The starting design is an antibody Fv that sits against a largely helical patch on its target, a C_GCAxxG_C_C family protein from Desulfovibrionaceae. Every structure and binding outcome described here comes from computation, not from experiment.

Target sequence: MSCAQALATTYADLVGLREEQAKALASGFGLGMGRKQTCGALTVALMLSGLAGKGDACASLMDAFEKEMGSTQCAFFVDQFGYSRCRDLLRFVSRQLNERAFG

Starting design: VH: QVQLVQSGAEVKKPGSSVKVSCKSSGGTLRNYFVSWVRQAPGQGLDWMGGIIPVNGMTAYAQKFQGRVTISADIFSNTAYMELNSLTSEDTAVYFCARIGHNNPSEDSHVWGQGTTVTVSS VL: QSALTQPPAVSGTPGQRVTISCSGSDSDDGYSSFNWYQQFPGTAPKLLIYSDNKRPSVVPDRFSGSKSGTSASLAISGLQSEDEAEYYCAAWDLRIEAKVFGGGTQLTVL

The two are predicted to dock like this:
């Protein structure tokens, strides 16, 4: 299960998704949408924010991620750490979701 | 324009430690990856590790694990690399580099001038 | 100690196109994107190519990079005397969890 799918399933109940729906929706966002672009955890967080009625803060969430983690792009983390930092990115995103949407 | 200025050359005895600083001007280190790379005389580039200052995320090459400590001080906009238990094989020029996440400009990947560390008895 | 193999030297004449190879292991090795660096004697390396084939804005378009499997290539077209330098490839090696540099290639412009 990718980092994107793990995040989606963690918040599935809070946004009215079944676990299999959350996994399916998140399945395309792993490895920066397969091209090491925008981190899948961040993309799923934007989706969850939208489902929670907070979609208008997407730019603010993207800015916070870049400011506090270094980059929105998966390649930045893979090029410096491989995949070892996925859990740290998930932690940051979860804190942002809790503060902004579910808090 | 971003510049990384490193501390001056050092001569050390075997068994001692060295701490090299890397100060940024013209741009922040805060949310960039600061990488440390060394180059022994006549040799290639040898990656040591790095840090993202704002969150303390570090990576270390296994070759240096346990001997190297990489840190940063956001308030002074300075990164540090400390290498312990020096031997003559640690004689090298030590470079820091600031590595960005999106690279549309010349400021996204900048190197310091290097710090020569000589380990001799 | 490098997992990335480069030829130790290449040469060309002004105006020619030269390529520098960078070969990883032929097994199921995983590498991140490849970067290329240029280094003149007594100076710090400079980034030439990132993300396999992208150039920083300050790098002339006669430098290009490519990747095929676990191998990367740097091409320099319109070779100039100022291109005489050492060139290194680099990538994150997913198996050993470290950044690795190639051994370096000295380019001589004849």
């Amino acid at each position: 299960m990718s980092c994107a799918q793990a995040l989606a399933t963690t918040y599935a109940d809070l946004v009215g998704l079944r676990e299999e729906q959350a996994k399916a929706l998140a399945s395309g966002f792993g490895l920066g949408m397969g091209r090491k672009q925008t981190c899948g955890a961040l993309t799923v967080a934007l989706m969850l924010s939208g489902l929670a009625g907070k979609g208008d803060a997407c730019a603010s969430l993207m800015d916070a991620f870049e400011k506090e983690m270094g980059s929105t792009q998966c390649a930045f983390f893979v090029d410096q750490f491989g995949y070892s930092r996925c859990r740290d990115l998930l932690r940051f995103v979860s804190r942002q979701l809790n503060e902004r949407a579910f808090g | 324009q971003v510049q990384l200025v490193q501390s001056g050359a050092e001569v050390k005895k075997p068994g001692s430690s060295v701490k090299v600083s890397c100060k940024s001007s013209g741009g922040t280190l805060r949310n960039y990856f600061v990488s440390w790379v060394r180059q022994a005389p006549g040799q290639g580039l040898d990656w040591m590790g790095g840090i993202i200052p704002v969150n303390g995320m570090t990576a270390y090459a296994q070759k240096f694990q346990g001997r190297v400590t990489i840190s940063a001080d956001i308030f002074s906009n300075t990164a540090y690399m400390e290498l312990n238990s020096l031997t003559s094989e640690d004689t090298a020029v030590y470079f820091c580099a600031r590595i960005g996440h999106n690279n549309p400009s010349e400021d996204s990947h900048v190197w310091g001038q290097g710090t020569t560390v000589t380990v001799s008895s | 100690q490098s997992a990335l193999t480069q030829p130790p030297a290449v040469s060309g004449t002004p105006g020619q196109r030269v390529t520098i190879s960078c070969s990883g292991s032929d097994s199921d090795d995983g590498y991140s994107s490849f970067n290329w660096y240029q280094q003149f004697p007594g100076t710090a390396p400079k980034l030439l190519i990132y993300s396999d084939n992208k150039r920083p804005s300050v790098v002339p378009d006669r430098f290009s990079g490519s990747k095929s499997g676990t191998s990367a290539s740097l091409a320099i077209s319109g070779l100039q005397s100022e291109d005489e330098a050492e060139y290194y490839c680099a990538a994150w090696d997913l198996r050993i969890e470290a950044k690795v540099f190639g051994g370096g290639t000295q380019l001589t412009v004849l």

Numbering runs sequentially along each chain. Binder residues carry the prefix VH or VL, and residues without one belong to the target.

At the centre of the interface, VH F33, VH I52, VH M57, VH A59 and VH H101 gather around the target's aromatic pair, F76 and F81. On one flank, VH R30 hydrogen-bonds to the K67 backbone and forms a salt bridge with E68. On the other, VL W92 covers the stretch from D79 to G82, and VL L94 rests against Y83. This design is the first baseline, and each round makes its substitutions in the best design so far.

In round 1, VH I52F + VH G100Y appears to impair predicted binding severely. VH I52, in CDR-H2, fits against F76 and F81, while VH G100, in CDR-H3, only grazes F76. The variant cannot be placed reliably on the target, so its contacts are unknown. Two added rings may overcrowd the space around F76, and the baseline stands.

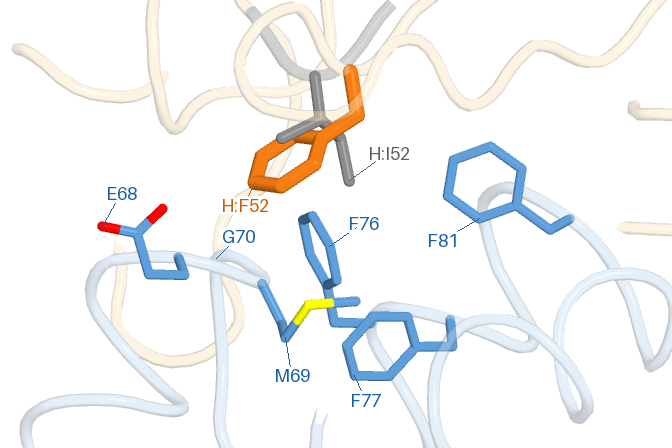
VH I52F near target E68, M69, G70, F76, F77 and F81, with the old side chain gray, the new one orange and target residues blue. In every panel, a dashed line is a polar contact in that particular model; the description keeps to bonds found in a majority of the models.

Round 2 tests VH F33S + VH V54I + VL S32D, whose affinity is estimated to be lower than the baseline's. VH S33 gains a hydrogen bond to Q80 but lacks the ring's contact with F81, and VH I54 loses the valine's packing against E68. VL D32 trades a hydrogen bond to D79 for one to Y83 and a salt bridge with K36. VH R30 also loses both polar links. The new polar contacts apparently cannot repay these losses.

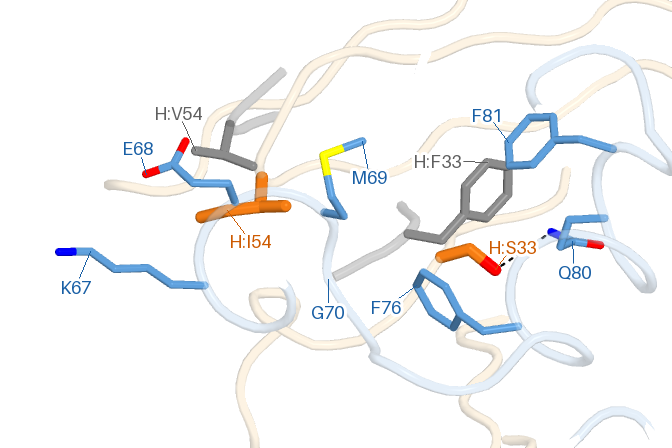
VH F33S and VH V54I with target K67 to G70, F76, Q80 and F81.

Against the baseline, VH H101D + VL L94F likely wins on predicted binding in round 3. In CDR-L3, VL F94 reaches V78 and G82 as well as Y83, as suits a broad nonpolar ring. VH D101 keeps the histidine's contact with F76 and hydrogen-bonds to S71, although it brings a negative charge near E66. Either substitution could supply the gain, and both enter the baseline.

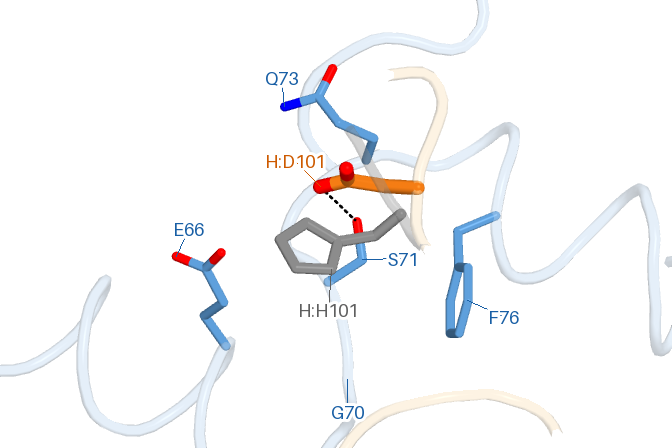
VH H101D among target E66, G70, S71, Q73 and F76.

In round 4, VH N31S + VH T58S + VL Y31H appears to improve modelled binding. VH S31 hydrogen-bonds to the backbone of K67, a residue the asparagine only brushes. VL H31 replaces a tyrosine that has no lasting contact, bonding to Y83 and, through its backbone, to K36. VH S58 preserves the backbone bond to R85. Extra hydrogen bonds on both flanks plausibly explain the result, and all three substitutions are kept.

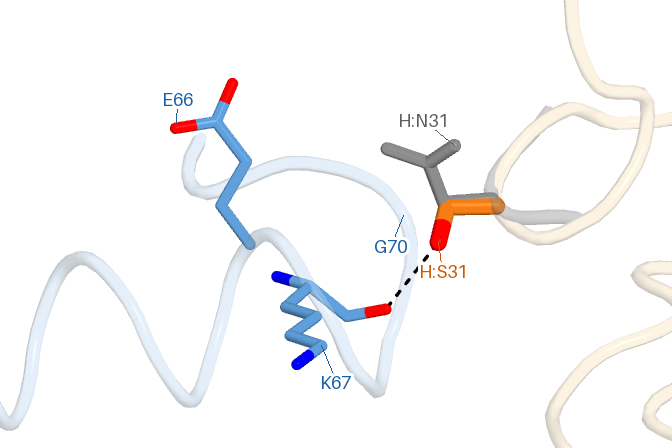
VH N31S beside target E66, K67 and G70.

The round 5 variant, VL G30P + VL S32V + VL W92L, has a higher estimated affinity than the baseline. VL L92 spans D79 to G82, whereas the tryptophan by now covers only Q80 to G82. VL P30 stays clear of the target, and VL V32 skims K36, as the serine does at this stage. Elsewhere, VL D29 engages Y83 and VH N55 gains a hydrogen bond to the M69 backbone. Proline may help indirectly by stiffening CDR-L1, but no substitution is isolated. All three are carried forward.

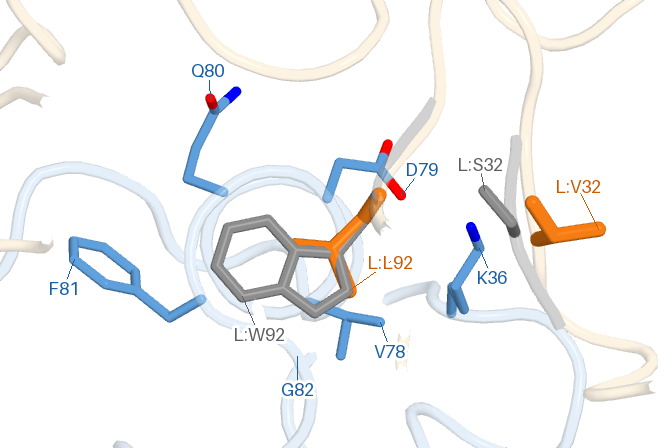
VL W92L and VL S32V with target K36 and V78 to G82.

Against this baseline, round 6's VH N102D + VH E106D + VL D52N likely ties on predicted binding. None of the original residues holds a steady contact, and among the replacements only VH D102 comes within grazing distance, at A75. These conservative changes seem too peripheral to matter, and none is adopted.

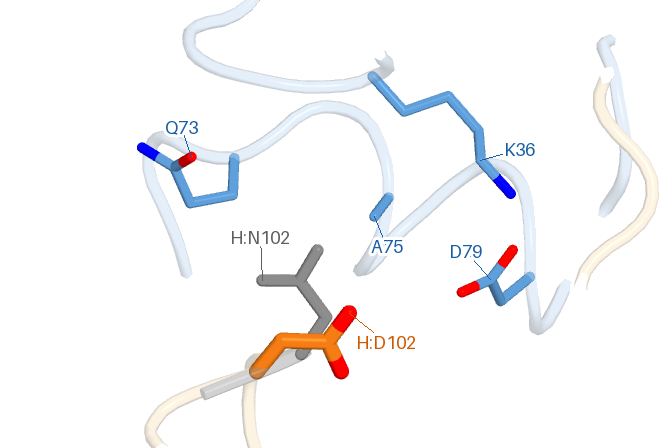
VH N102D with target K36, Q73, A75 and D79.

In round 7, VH S31D + VH N55F + VH G100E is predicted to impair binding greatly. In the baseline, VH S31 and VH N55 hydrogen-bond to the backbone from K67 to M69, and VH G100 lies just beside F76. The variant yields no trustworthy arrangement to inspect. A phenylalanine side chain cannot make the asparagine's bonds, however, and the added acids may be unwelcome near E66 and E68.

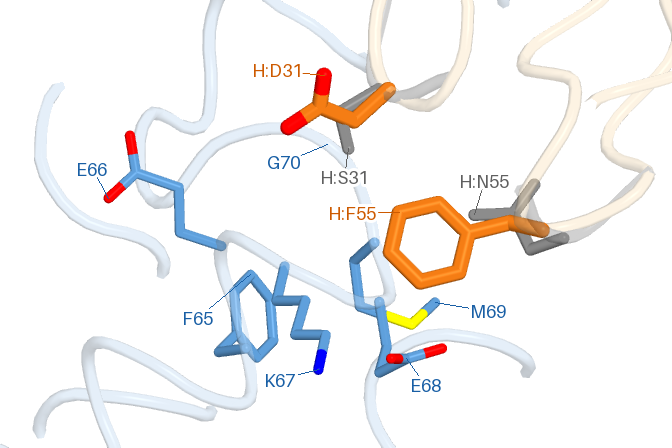
VH N55F and VH S31D, laid onto the earlier design's pose, beside target F65 to G70.

For round 8's VH Y32M + VH I99M + VL L92E, affinity is estimated to be far below the baseline's. Both methionines remain as marginal to the interface as the residues they replace. VL E92 bonds to the G82 backbone but stops packing against Q80, while hydrogen bonds from VL E97 to the Y83 backbone and from VL K99 to Q80 disappear. Partly burying a carboxylate beside D79 and F81 is probably costly.

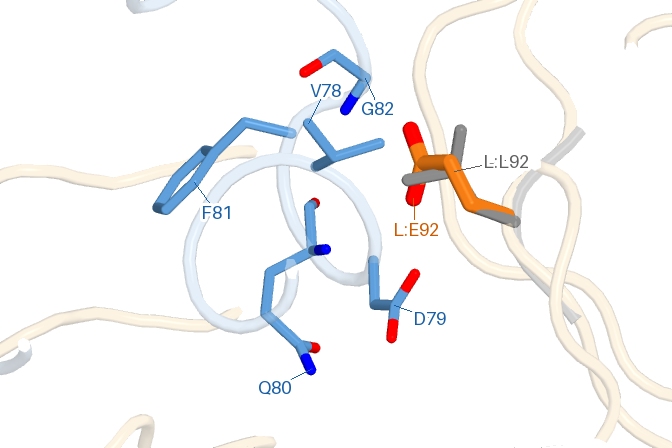
VL L92E against target V78 to G82.

Set against the baseline in round 9, VH R30P + VH G100N likely loses on computed binding. Proline gives up everything the CDR-H1 arginine provides: packing against K67, a bond to its backbone and the E68 salt bridge. VH N100 finds no steady partner, and VH D101 now lies near the like-charged D79. Losing the arginine's grip is a reasonable explanation, though a shift in CDR-H3 may contribute.

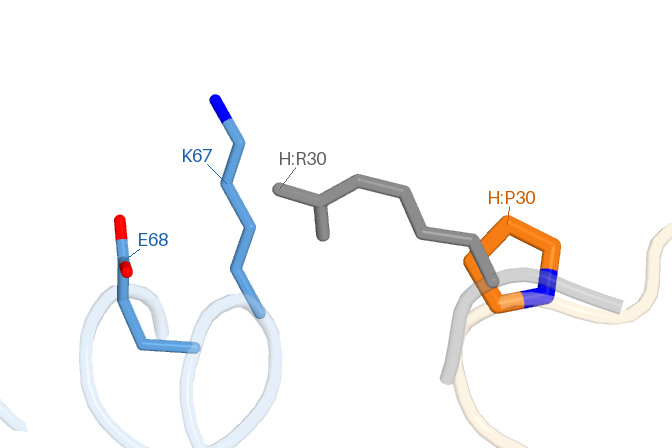
VH R30P beside target K67 and E68.

In round 10, VH D101H + VL L92M appears to leave predicted binding about the same. The restored histidine lies against F76 just as the aspartate does, suggesting that this contact needs no negative charge. VL M92 retains Q80, F81 and G82 but lets go of D79, and VH N55 loses its bond to M69. Methionine seems an adequate nonpolar stand-in for leucine, but the baseline is unchanged.

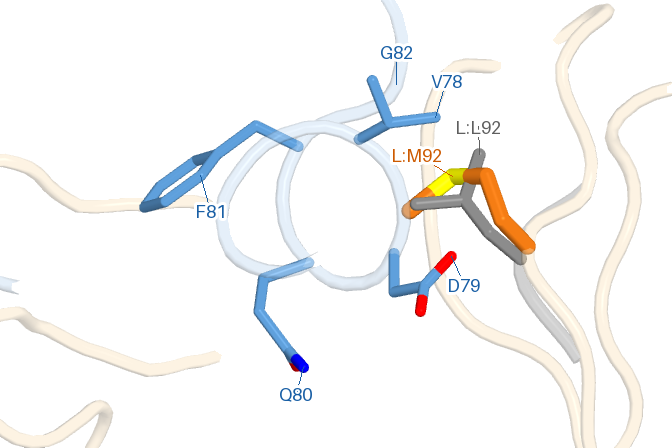
VL L92M alongside target V78 to G82.

Round 11 introduces VH Y32L + VH N102F + VL L92R, with an estimated affinity much lower than the baseline's. VH L32 loses a faint contact with F76, while VH F102 gains packing against A75 and D79. VL R92 exchanges packing against Q80 for a bond to its backbone. As in round 8, the bonds from VL E97 to Y83 and VL K99 to Q80 vanish, hinting that either charge in place of VL L92 unsettles CDR-L3.

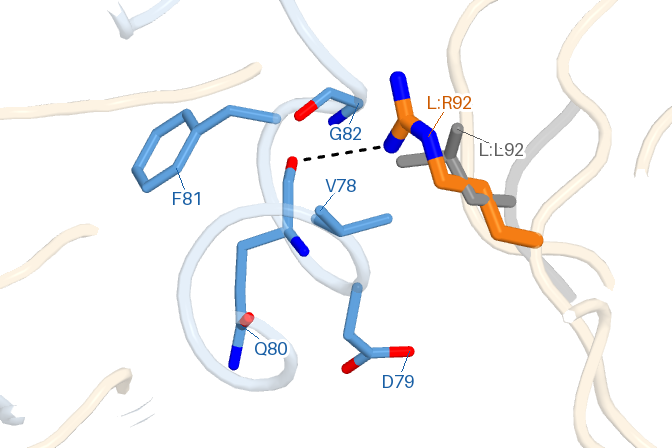
VL L92R facing target V78 to G82.

Against the baseline, VH R30W + VH G100L + VH N102R likely loses heavily on predicted binding in round 12. VH W30 still leans on K67 but makes neither the backbone bond nor the E68 salt bridge, so packing alone seems a poor replacement for arginine. VH L100 has no lasting contact, and VL K99 releases Q80. A new salt bridge from VH R102 to E66 does not rescue the combination.

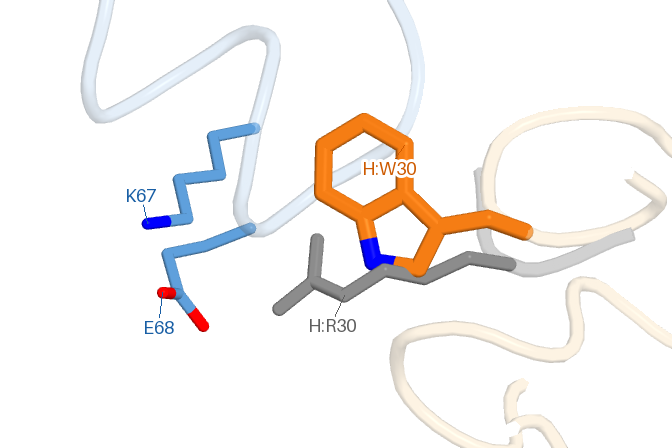
VH R30W next to target K67 and E68.

In round 13, VH Y32M + VH I99F + VL S33K appears to weaken modelled binding sharply. VL S33 hydrogen-bonds to K36, whereas the lysine merely brushes K36 and D79, perhaps because two positive side chains make poor partners. Both VH positions remain at the fringe of the interface. The salt bridge from VH R30 to E68 and some packing against D88 and Q80 also go, suggesting a wider disturbance.

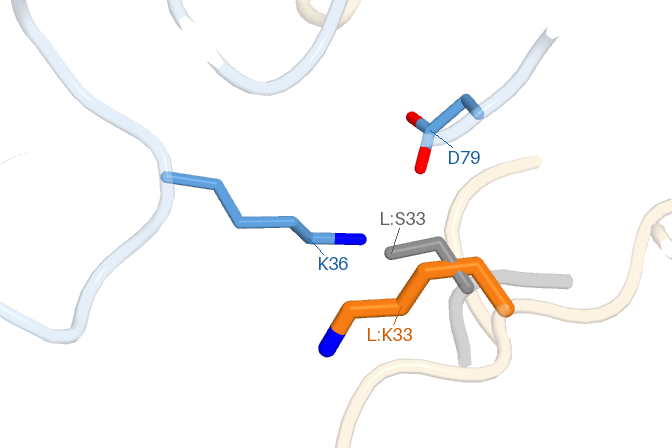
VL S33K near target K36 and D79.

The affinity of round 14's VH I99L + VL F94L is estimated to fall below the baseline's. VH L99 touches F76 and Q80 as lightly as the isoleucine does. The restored VL L94 keeps Y83 but no longer reaches V78 or G82, and nearby VL L92 loses most of its packing. This fits round 3 in suggesting a useful role for the ring, although neither round tests it alone.

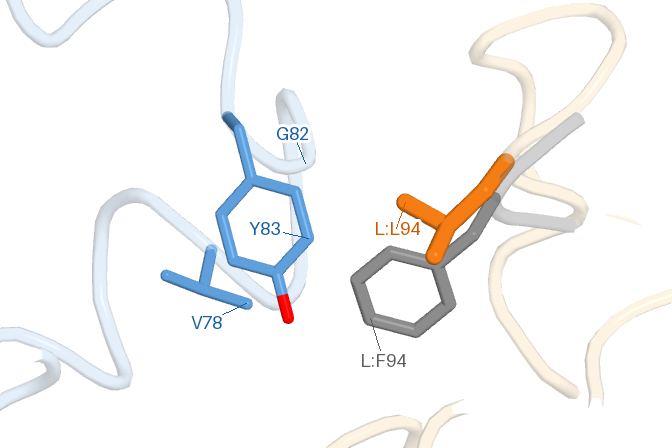
VL F94L with target V78, G82 and Y83.

Compared with the baseline, VH N102S + VL S33T + VL L92S is predicted to lose on binding in round 15. VL S92 offers a hydrogen bond to the D79 backbone in place of the leucine's broad packing, and is probably too small to cover this surface. VL T33 fails to keep the bond to K36 despite retaining a hydroxyl, while VH S102 only skims A75.

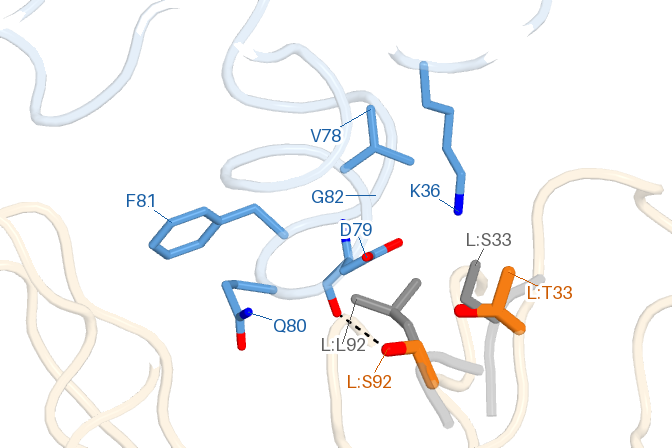
VL L92S and VL S33T with target K36 and V78 to G82.

In round 16, VH M57H + VH S58M + VL F94Y appears to impair computed binding. VH H57 keeps F81, R85 and D88 but misses F77, which the flexible methionine reaches. VH M58 loses the backbone bond to R85, and VL Y94 loses V78. Greater polarity at two packing positions may be part of the cost, but each substitution removes a contact and their effects cannot be separated.

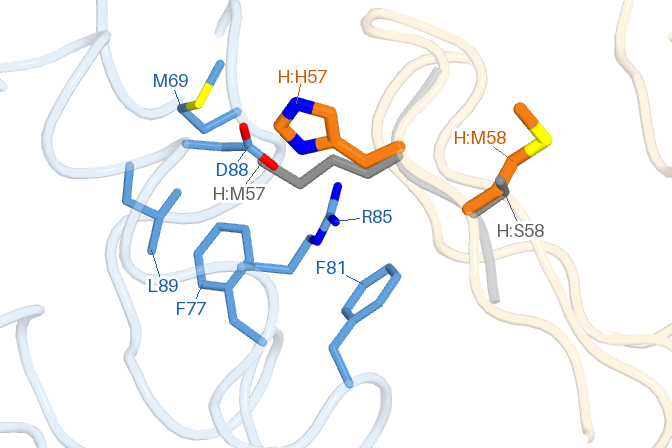
VH M57H and VH S58M among target M69, F77, F81, R85, D88 and L89.

Round 17 brings VH E106D + VL L92W, whose affinity is estimated to be close to the baseline's. VH D106, like the glutamate, stays away from the target. Tryptophan covers the same D79 to G82 stretch as leucine, though VL E97 loses its bond to Y83. The tie cautions against crediting leucine alone for round 5, and the baseline stays.

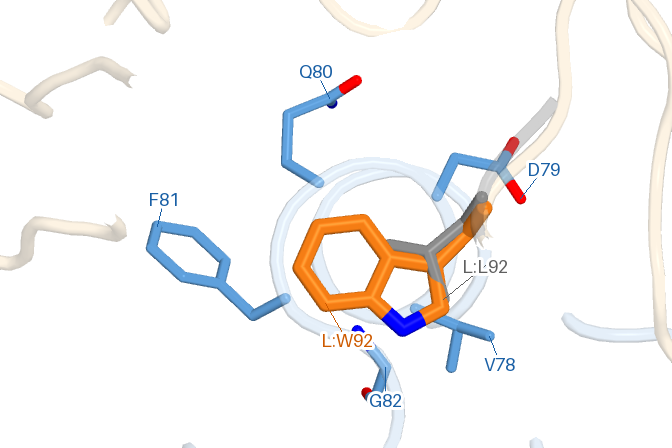
VL L92W over target V78 to G82.

The best design is therefore the one from round 5, carrying VH N31S + VH T58S + VH H101D and VL G30P + VL Y31H + VL S32V + VL W92L + VL L94F. Its interface is modelled with confidence, and it is predicted to bind far better than the start.

Final design: VH: QVQLVQSGAEVKKPGSSVKVSCKSSGGTLRSYFVSWVRQAPGQGLDWMGGIIPVNGMSAYAQKFQGRVTISADIFSNTAYMELNSLTSEDTAVYFCARIGDNNPSEDSHVWGQGTTVTVSS VL: QSALTQPPAVSGTPGQRVTISCSGSDSDDPHVSFNWYQQFPGTAPKLLIYSDNKRPSVVPDRFSGSKSGTSASLAISGLQSEDEAEYYCAALDFRIEAKVFGGGTQLTVL

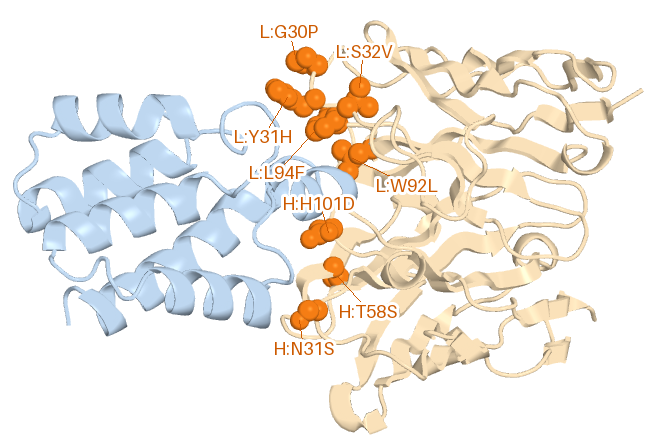
The whole final complex, with the target pale blue, the binder pale orange and side chains that differ from the start as orange spheres.

The predictions favor a binder that covers the target's F76 to Y83 surface with nonpolar side chains. VH F33, VH I52 and VH M57 enclose the cluster of F76, F77 and F81. VL position 92 suits a sizeable uncharged residue, with leucine, methionine and tryptophan all tolerated, and phenylalanine gives the widest contact of those tried at VL position 94.

Around that core, the favored contacts are polar. VH R30 pairs with E68, the small side chains of VH S31 and VH N55 bond to the K67 to M69 backbone, and the backbone of VH S58 holds R85. Opposite them, VL H31 and VL S33 engage K36, while VL D29, VL E97 and VL K99 bond around Q80, Y83 and S84.

The predictions argue against a charged or very small residue at VL position 92, against replacing VH R30, and against adding a side chain at VH G100, where every replacement tried belongs to a poorer variant. Because the substitutions come in groups, these are recurring patterns and not isolated effects. Overall, the models favor new hydrogen bonds that add to the existing packing over those that take its place.